# Tuning an antibody against RaiA

The target is ribosome-associated translation inhibitor RaiA from Chitinophagaceae: MKVNLKCLRFSPKEHLKEFVTEKVSKLERFDDKIISAEVTLSIQDGKHVDNKACDIRLVVPGNDLIVKKAATSFEAAILDNVETLQNLLNRKREKAVH

The starting antibody Fv, numbered sequentially along its heavy (H:) and light (L:) chains: VH: EVQLVQSGAEVKKPGSSVKVSCKASGYISSSSDMNWVRQAPGQGLEWMGEITPIVGRPFYAQKFQGRVTITADKSTSTAYMELSSLRSEDTAVYYCAREMRLSSKGWVLLYWGQGTTVTVSS VL: DIQMTQSPSSLSASVGDRVTITCRISENVGKGLAWYQQKPGKAPKLLIYAASNLADGVPSRFSGSGSGTDFTLTISSLQPEDFATYYCQHSYGRPFTFGQGTKLEIK

Predicted complex (target, then binder):
């Protein structure tokens, strides 16, 4: 699947780009029909330590899956979103069996 | 070259805990997960859980939930697996293994430690 | 959980024989299956990934085939060093699941 990364008002280091690509690509283990993932990283306004935001739009046949999370690091926010998407993909597969 | 070196064999009594270490050397991507797999004598391979070392976030097989703790120390490139409330059935060789993506459908455990024998006996 | 069954559980064969080992999976995993070789006292070693791709350093006498629910590992001409236990493993979802293993003994 294609992984598109957009970072709002900052430039990501190479290891963050690698982390995004590898962790989001891991969703291929949970669904064969994923077309692409649109990942947006931003730093939320304010002084909260949990201001590293990750939004993922997973393009699949049918309705796209959209998840959003903020955390103390981008890597944590990305991993949280990937885990949520894994659960959603499993639930979608279980319903399709019906 | 990537190498995974595990701590030495241990003999434990029932009810105690064991903590096995796995030190990585060579280049390993910070996004690569460390996995733990065990093998009881004469039995097959059993996945126990994984950790994303840069985040320190583990995920456990349901069978081991509540007894296993997987951690990582990024500064020493070392992962740990601790198994508590040991029983004789926990006698096994414990492996660490690094997950790698070789292709879109080729998610594999490519690099393995040498294994740590844990014996639980009275 | 996805169930995996290897066949046979064990077999004996002679050097030079063609050997096939099968792995049947309860759900369609596409090409998401790997094969490992494990010799006594050693960690498993990757042989095949994504159903049919040979891992680096693995002899060409090993091959894999299949997709969906039925997969096969083939050794075209058995060598003495191929005495081992073979495991299939799917990477579809969690947990990682291994087949129960196939013990290959050389006559």
């Amino acid at each position: 699947m294609k992984v598109n990364l957009k970072c709002l008002r900052f430039s990501p280091k190479e290891h963050l780009k690698e982390f995004v690509t590898e962790k989001v690509s891991k969703l291929e283990r949970f669904d064969d029909k994923i077309i692409s993932a649109e990942v947006t990283l931003s730093i939320q306004d304010g002084k909260h330590v949990d201001n590293k935001a990750c939004d993922i739009r997973l393009v699949v046949p049918g309705n796209d899956l959209i998840v959003k999370k903020a955390a103390t690091s981008f890597e944590a926010a990305i991993l949280d979103n990937v885990e949520t998407l894994q659960n959603l993909l499993n639930r979608k597969r279980e319903k399709a069996v019906h | 070259e990537v190498q995974l070196v595990q701590s030495g064999a241990e003999v434990k009594k029932p009810g105690s805990s064991v903590k096995v270490s796995c030190k990585a050397s060579g280049y390993i991507s910070s996004s690569s997960d460390m996995n733990w797999v065990r093998q009881a004598p004469g039995q097959g391979l059993e996945w126990m859980g994984e950790i994303t070392p840069i985040v320190g976030r583990p995920f456990y097989a349901q069978k081991f939930q509540g007894r296993v703790t997987i951690t990582a120390d990024k500064s020493t490139s070392t992962a740990y697996m601790e198994l508590s409330s040991l029983r004789s059935e926990d006698t096994a060789v414990y492996y660490c293994a690094r997950e790698m993506r070789l292709s879109s459908k080729g998610w594999v455990l490519l690099y393995w430690g040498q294994g740590t024998t844990v014996t639980v006996s009275s | 959980d996805i169930q995996m069954t290897q066949s046979p559980s064990s077999l004996s064969a002679s050097v030079g024989d063609r050997v096939t080992i099968t792995c049947r999976i309860s759900e369609n995993v596409g090409k998401g299956l790997a094969w490992y070789q494990q010799k006594p006292g050693k960690a498993p070693k990757l042989l095949i990934y994504a159903a049919s791709n040979l891992a680096d350093g693995v002899p060409s006498r090993f091959s894999g085939s299949g997709s969906g629910t039925d997969f096969t590992l083939t050794i075209s001409s058995l060598q003495p060093e191929d005495f081992a236990t073979y495991y299939c493993q799917h990477s579809y979802g969690r947990p990682f699941t291994f087949g129960q293993g196939t013990k290959l003994e050389i006559k």

All structures and effects on binding here are a prediction model's presumably reasonable guesses, not measurements.

## The heavy-chain loops

The first trial, H:Y27→W in CDR-H1, left the ranking about the same. The tyrosine had only grazed the target's E18 (target residues carry no prefix), and the tryptophan found no steady partner. Elsewhere, H:T52 lost its hydrogen bond to K23, while L:R94 no longer sat close to the like-charged K26. The starting design remained the parent.

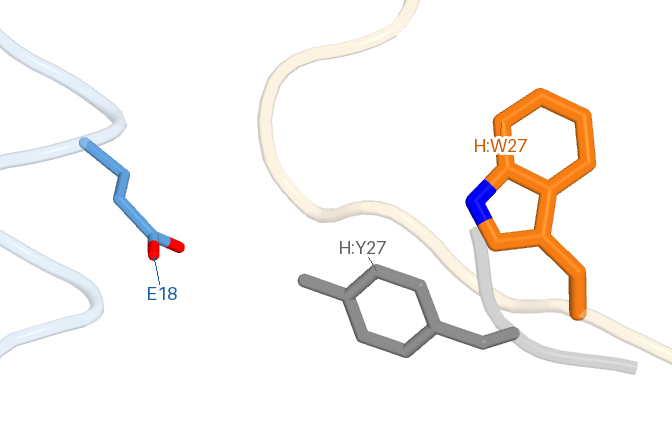
H:Y27→W near E18, with the old side chain in gray, the new one in orange and target residues in blue. Dashes in these pictures mark polar contacts in a single prediction; a bond that most other predictions lack is treated as absent in the text.

With H:R101→Y in CDR-H3, the modelled interface deteriorated sharply. The arginine had rested against S25 and formed a salt bridge with E28, both on a target helix. Tyrosine cannot supply that positive charge, a plausible reason why the variant could not be placed on the target with confidence.

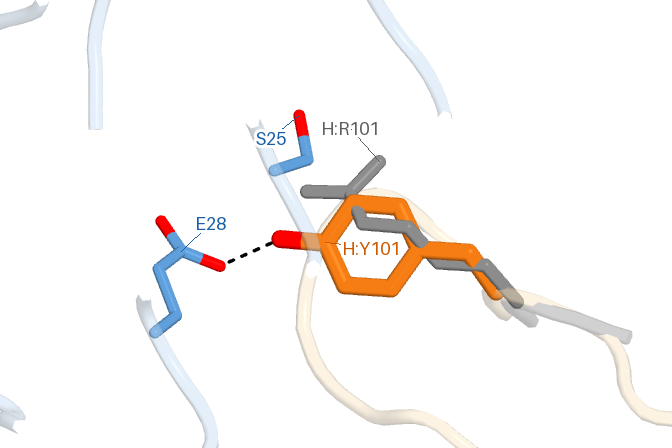
H:R101→Y beside target residues S25 and E28.

H:R57→W, in CDR-H2, ranked lower. Arginine had done double duty, packing against L79 and pairing with the charge of D80. Tryptophan lay against both residues, and H:F59 picked up a contact with E83, but the extra packing apparently did not make up for the salt bridge.

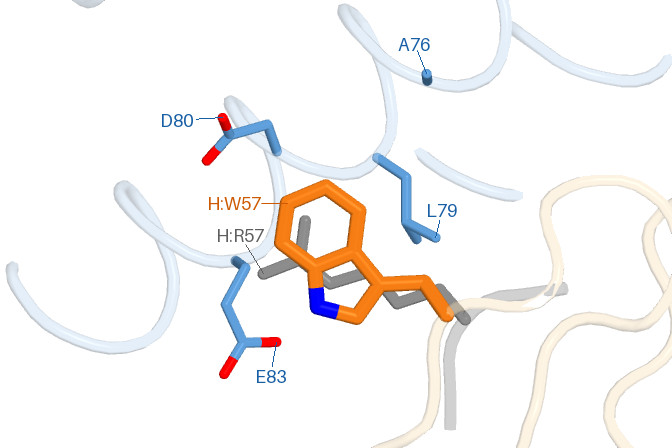
H:R57→W among A76, L79, D80 and E83.

The next trial combined H:T52→I, H:S104→D and L:S91→E, and ranked far lower. In the parent, H:T52 in CDR-H2 had touched F19 and L79 and hydrogen-bonded to K23. H:S104 in CDR-H3 had merely brushed E28, and L:S91 in CDR-L3 had bonded to R29 through its backbone. No reliable binding pose emerged, and this trial alone could not say which mutation was responsible.

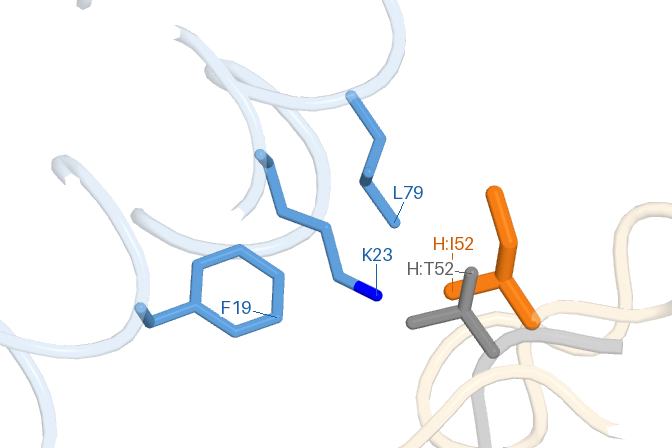
H:T52→I with F19, K23 and L79.

## Around the target's K23, K26 and R29

Together, H:D33→E, H:E99→K and L:R94→Y were expected to hurt binding badly. H:D33 in CDR-H1 had formed salt bridges with K23 and K26, and H:E99 in CDR-H3 with K26 and R29. L:R94 in CDR-L3 had leaned on F30, close to the positive charges of K26 and R29. The variant's placement was uncertain. A lysine facing that basic patch is an obvious suspect, but it was never tested alone.

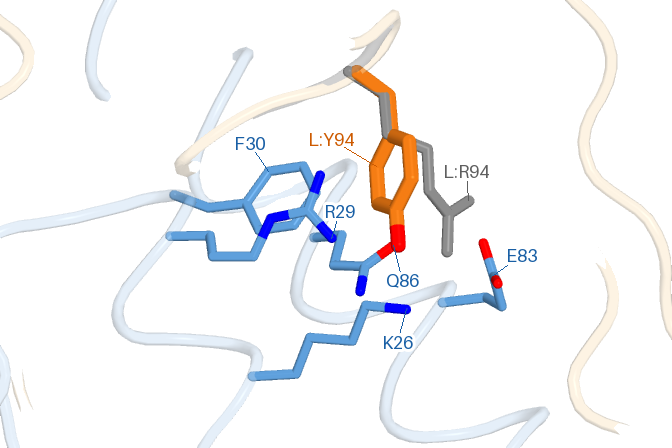
L:R94→Y with K26, R29, F30, E83 and Q86, the variant laid onto the earlier design's pose.

On its own, H:T52→L ranked far below the parent and gave no trustworthy pose. A greasy side chain might seem suited to F19 and L79, but leucine is bulkier than threonine and cannot hydrogen-bond to K23. The isoleucine tried earlier shared those traits, suggesting that this spot needs a compact, polar partner for the lysine.

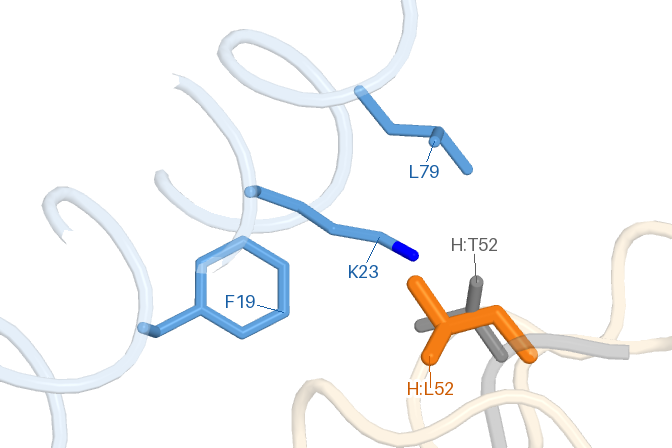
H:T52→L with F19, K23 and L79.

## Around the target's E28

H:S104→G made little difference to the ranking. Serine had been at the very edge of contact with E28, and glycine made no lasting contact, so there was probably little to lose.

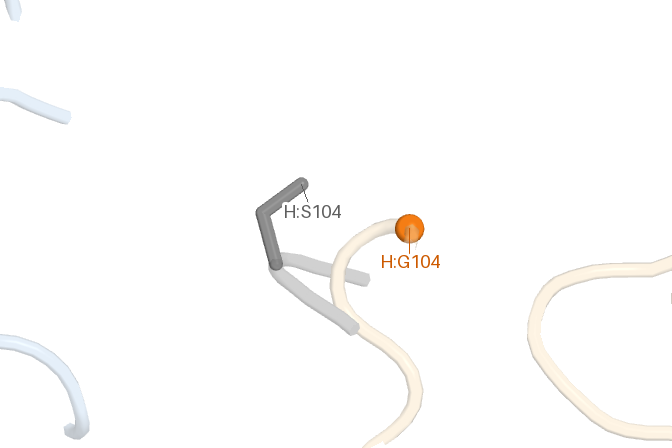
H:S104→G, with the old binder laid onto the new pose and no target residue close enough to draw.

The modelled interface deteriorated severely with H:R101→V, which left no dependable pose. Small, branched valine had now fared like large, aromatic tyrosine. Their shared failing was probably the lack of a long, positive side chain that could pass S25 and reach E28.

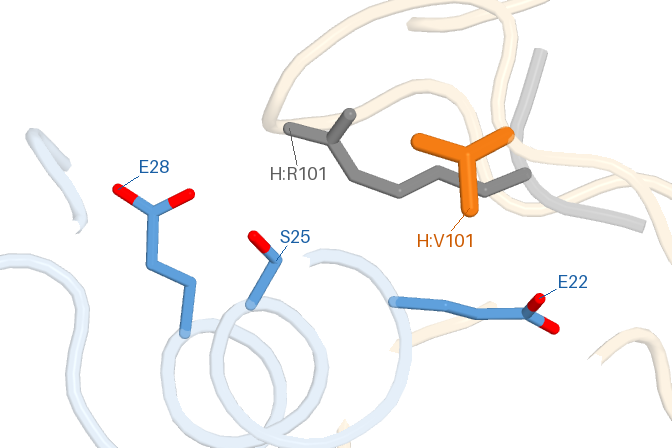
H:R101→V near E22, S25 and E28.

With L:G32→R in CDR-L1, the modelled interface improved greatly. Glycine had made no steady contact. Arginine reached the end of the helix and the loop beyond, packing against R29, hydrogen-bonding to the backbone of E28 and D31, and forming a salt bridge with the target's D32. Its positive tip likely suited this cluster of backbone oxygens and acidic groups. Nearby, L:Y92 gave up packing on D31 and gained a hydrogen bond to R93. This design became the parent.

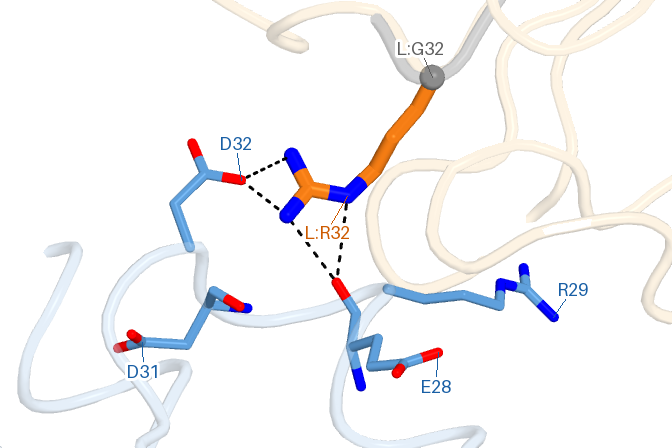
L:G32→R with the target's E28, R29, D31 and D32.

## CDR-H1 and the rim of the interface

The trio H:S30→N, H:D33→H and L:G93→K ranked far lower than the new parent, with no credible pose. H:S30 in CDR-H1 had scarcely touched H15. However, histidine removed the negative charge that H:D33 offered K23 and K26, and lysine added a positive one in CDR-L3, where the backbone of L:G93 had bonded to R29. Either could have been costly, but the trial did not separate the mutations.

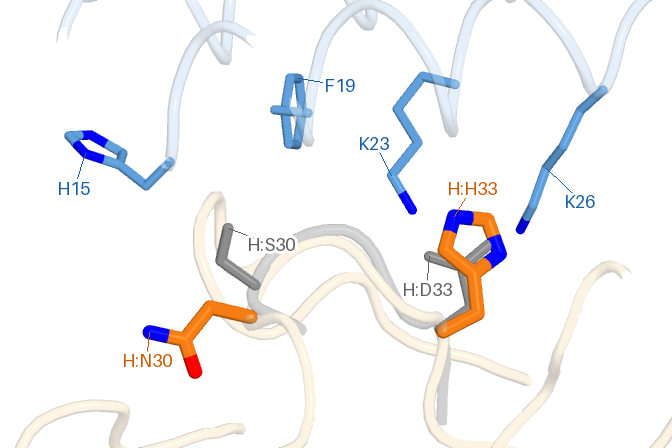
H:D33→H and H:S30→N near the target's H15, F19, K23 and K26.

Tried alone, H:S104→D ranked level with the parent. Aspartate pressed against E28, which added contact but brought negative charges together, and L:R94 gained a hydrogen bond to Q86. Since glycine had also been tolerated, this position seemed permissive, and the aspartate was unlikely to explain the earlier three-mutation result by itself.

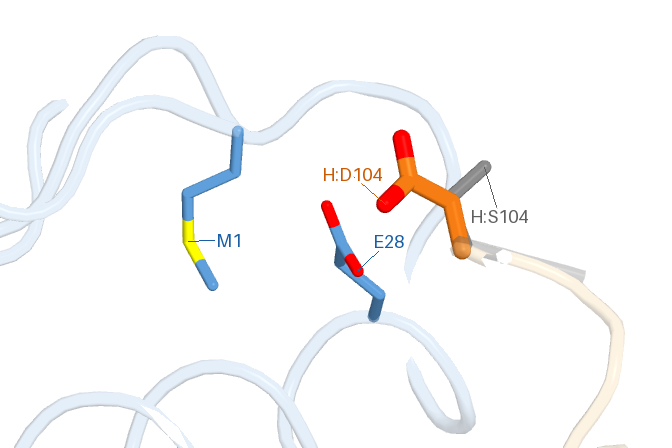
H:S104→D with M1 and E28.

H:S30→T was expected neither to help nor to hurt. Serine's faint contact with H15 disappeared and threonine made no stable replacement, as might be expected of a conservative swap at the rim. The parent was kept.

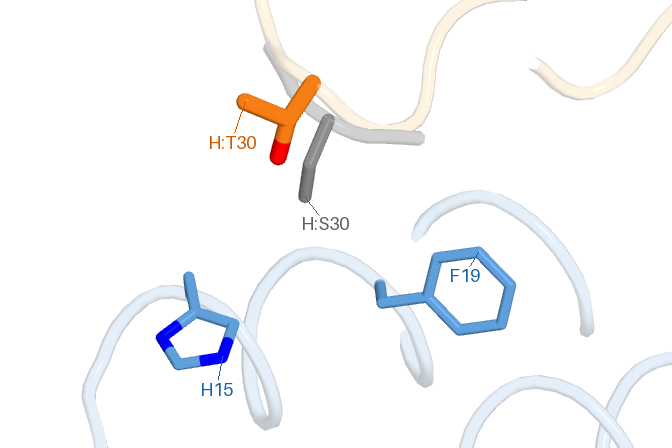
H:S30→T near the target's H15 and F19.

## CDR-H2 and the neighboring loops

The modelled interface deteriorated with H:R57→Y. Tyrosine kept the packing against L79 but lost the salt bridge to D80, and a new hydrogen bond from L:R94 to Q86 did not compensate. As with tryptophan, an aromatic ring seemed able to replace arginine's bulk but not its charge.

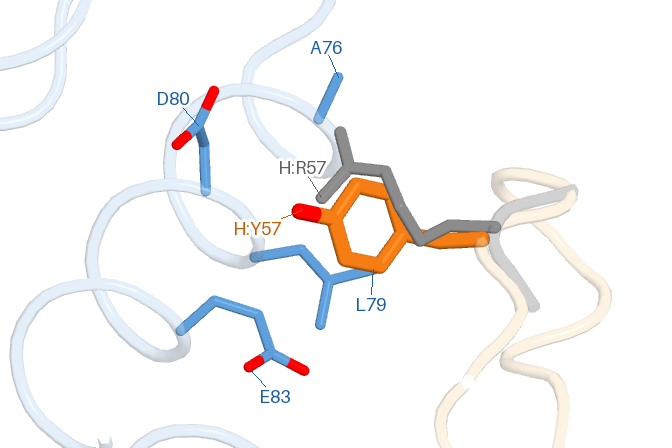
H:R57→Y among A76, L79, D80 and E83.

H:T52→D ranked higher and was carried forward. Aspartate let go of F19, still packed against K23 and L79, and turned threonine's hydrogen bond with K23 into a salt bridge. Set beside the leucine result, this suggested that satisfying the lysine mattered more than covering the hydrophobic residues around it. In addition, H:W107 gained a hydrogen bond to E28, and L:R94 was no longer close to K26.

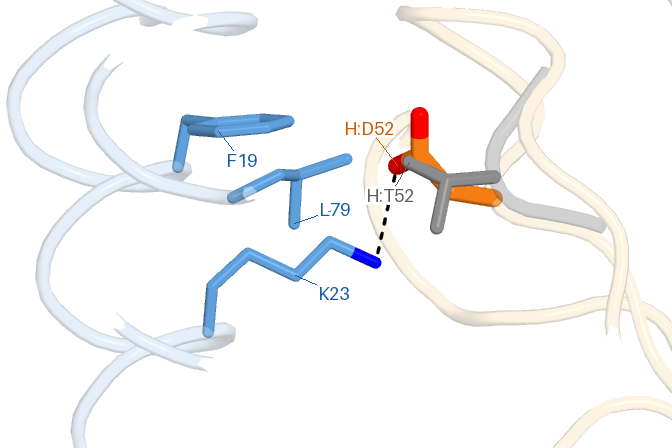
H:T52→D with F19, K23 and L79.

The combination of H:S32→P, L:N53→S and L:P95→A was expected to help, and was kept. In CDR-H1, serine had lightly touched E22 and K23, whereas proline skimmed only E22. Neither residue at L:53, in CDR-L2, engaged the target. In CDR-L3, L:P95 had only brushed R29, while alanine hydrogen-bonded to it through the backbone. L:R94 also gained packing on Q86, and H:S31 lost its packing on F19 and E22. The new backbone bond may have contributed, but no single mutation could be credited.

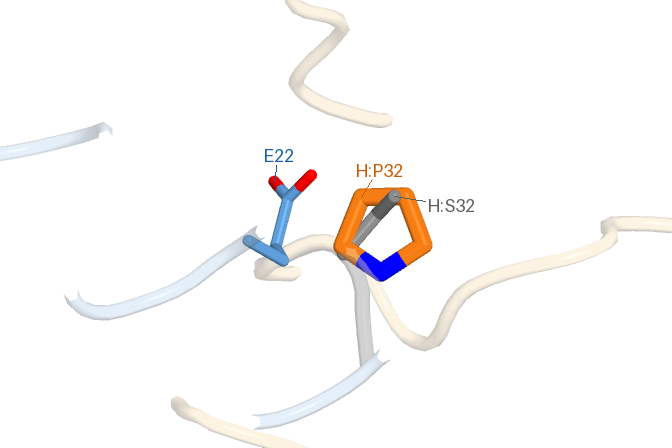
H:S32→P beside E22.

## What RaiA wants from a binder

The best design carried L:G32→R, H:T52→D, H:S32→P, L:N53→S and L:P95→A. It ranked far above the start, with a confidently predicted interface.

Its sequence: VH: EVQLVQSGAEVKKPGSSVKVSCKASGYISSSPDMNWVRQAPGQGLEWMGEIDPIVGRPFYAQKFQGRVTITADKSTSTAYMELSSLRSEDTAVYYCAREMRLSSKGWVLLYWGQGTTVTVSS VL: DIQMTQSPSSLSASVGDRVTITCRISENVGKRLAWYQQKPGKAPKLLIYAASSLADGVPSRFSGSGSGTDFTLTISSLQPEDFATYYCQHSYGRAFTFGQGTKLEIK

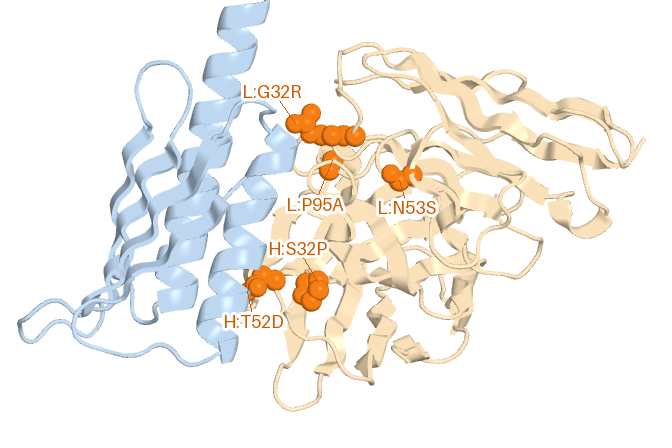
The final complex, with the target in pale blue, the binder in pale orange and side chains that differ from the start as orange spheres.

Above all, the predictions favor matching this target's charges. Its basic patch of K23, K26 and R29 was met by acidic side chains at H:33, H:50, H:52 and H:99. Its acidic residues were met by basic ones: H:R101 for E28, H:R57 for D80, L:R94 for E83, and H:K105 and L:R32 for D32. The single-mutation evidence was clearest for arginine at H:57, H:101 and L:32, and aspartate at H:52.

The modelled packing came largely from H:I54 and H:V55 across F19, E75, A76 and L79, from H:W107 along E22, S25, K26 and R29, and from L:Y92 and L:F96 around R29 and F30. These were never mutated, so their value is inferred from contacts alone. The CDR-L3 backbone also held R29 with hydrogen bonds, which argues for preserving that loop's shape.

The predictions disfavor trading the arginines at H:57 or H:101 for uncharged residues, or putting a bulky hydrophobe at H:52. Disturbing the acids facing K26 also looks risky, though that was only tried in combination. Single mutations at the rim positions H:27, H:30 and H:104 changed little, and the largest predicted gain came from giving a glycine that made no steady contact a side chain that could reach a complementary part of the target.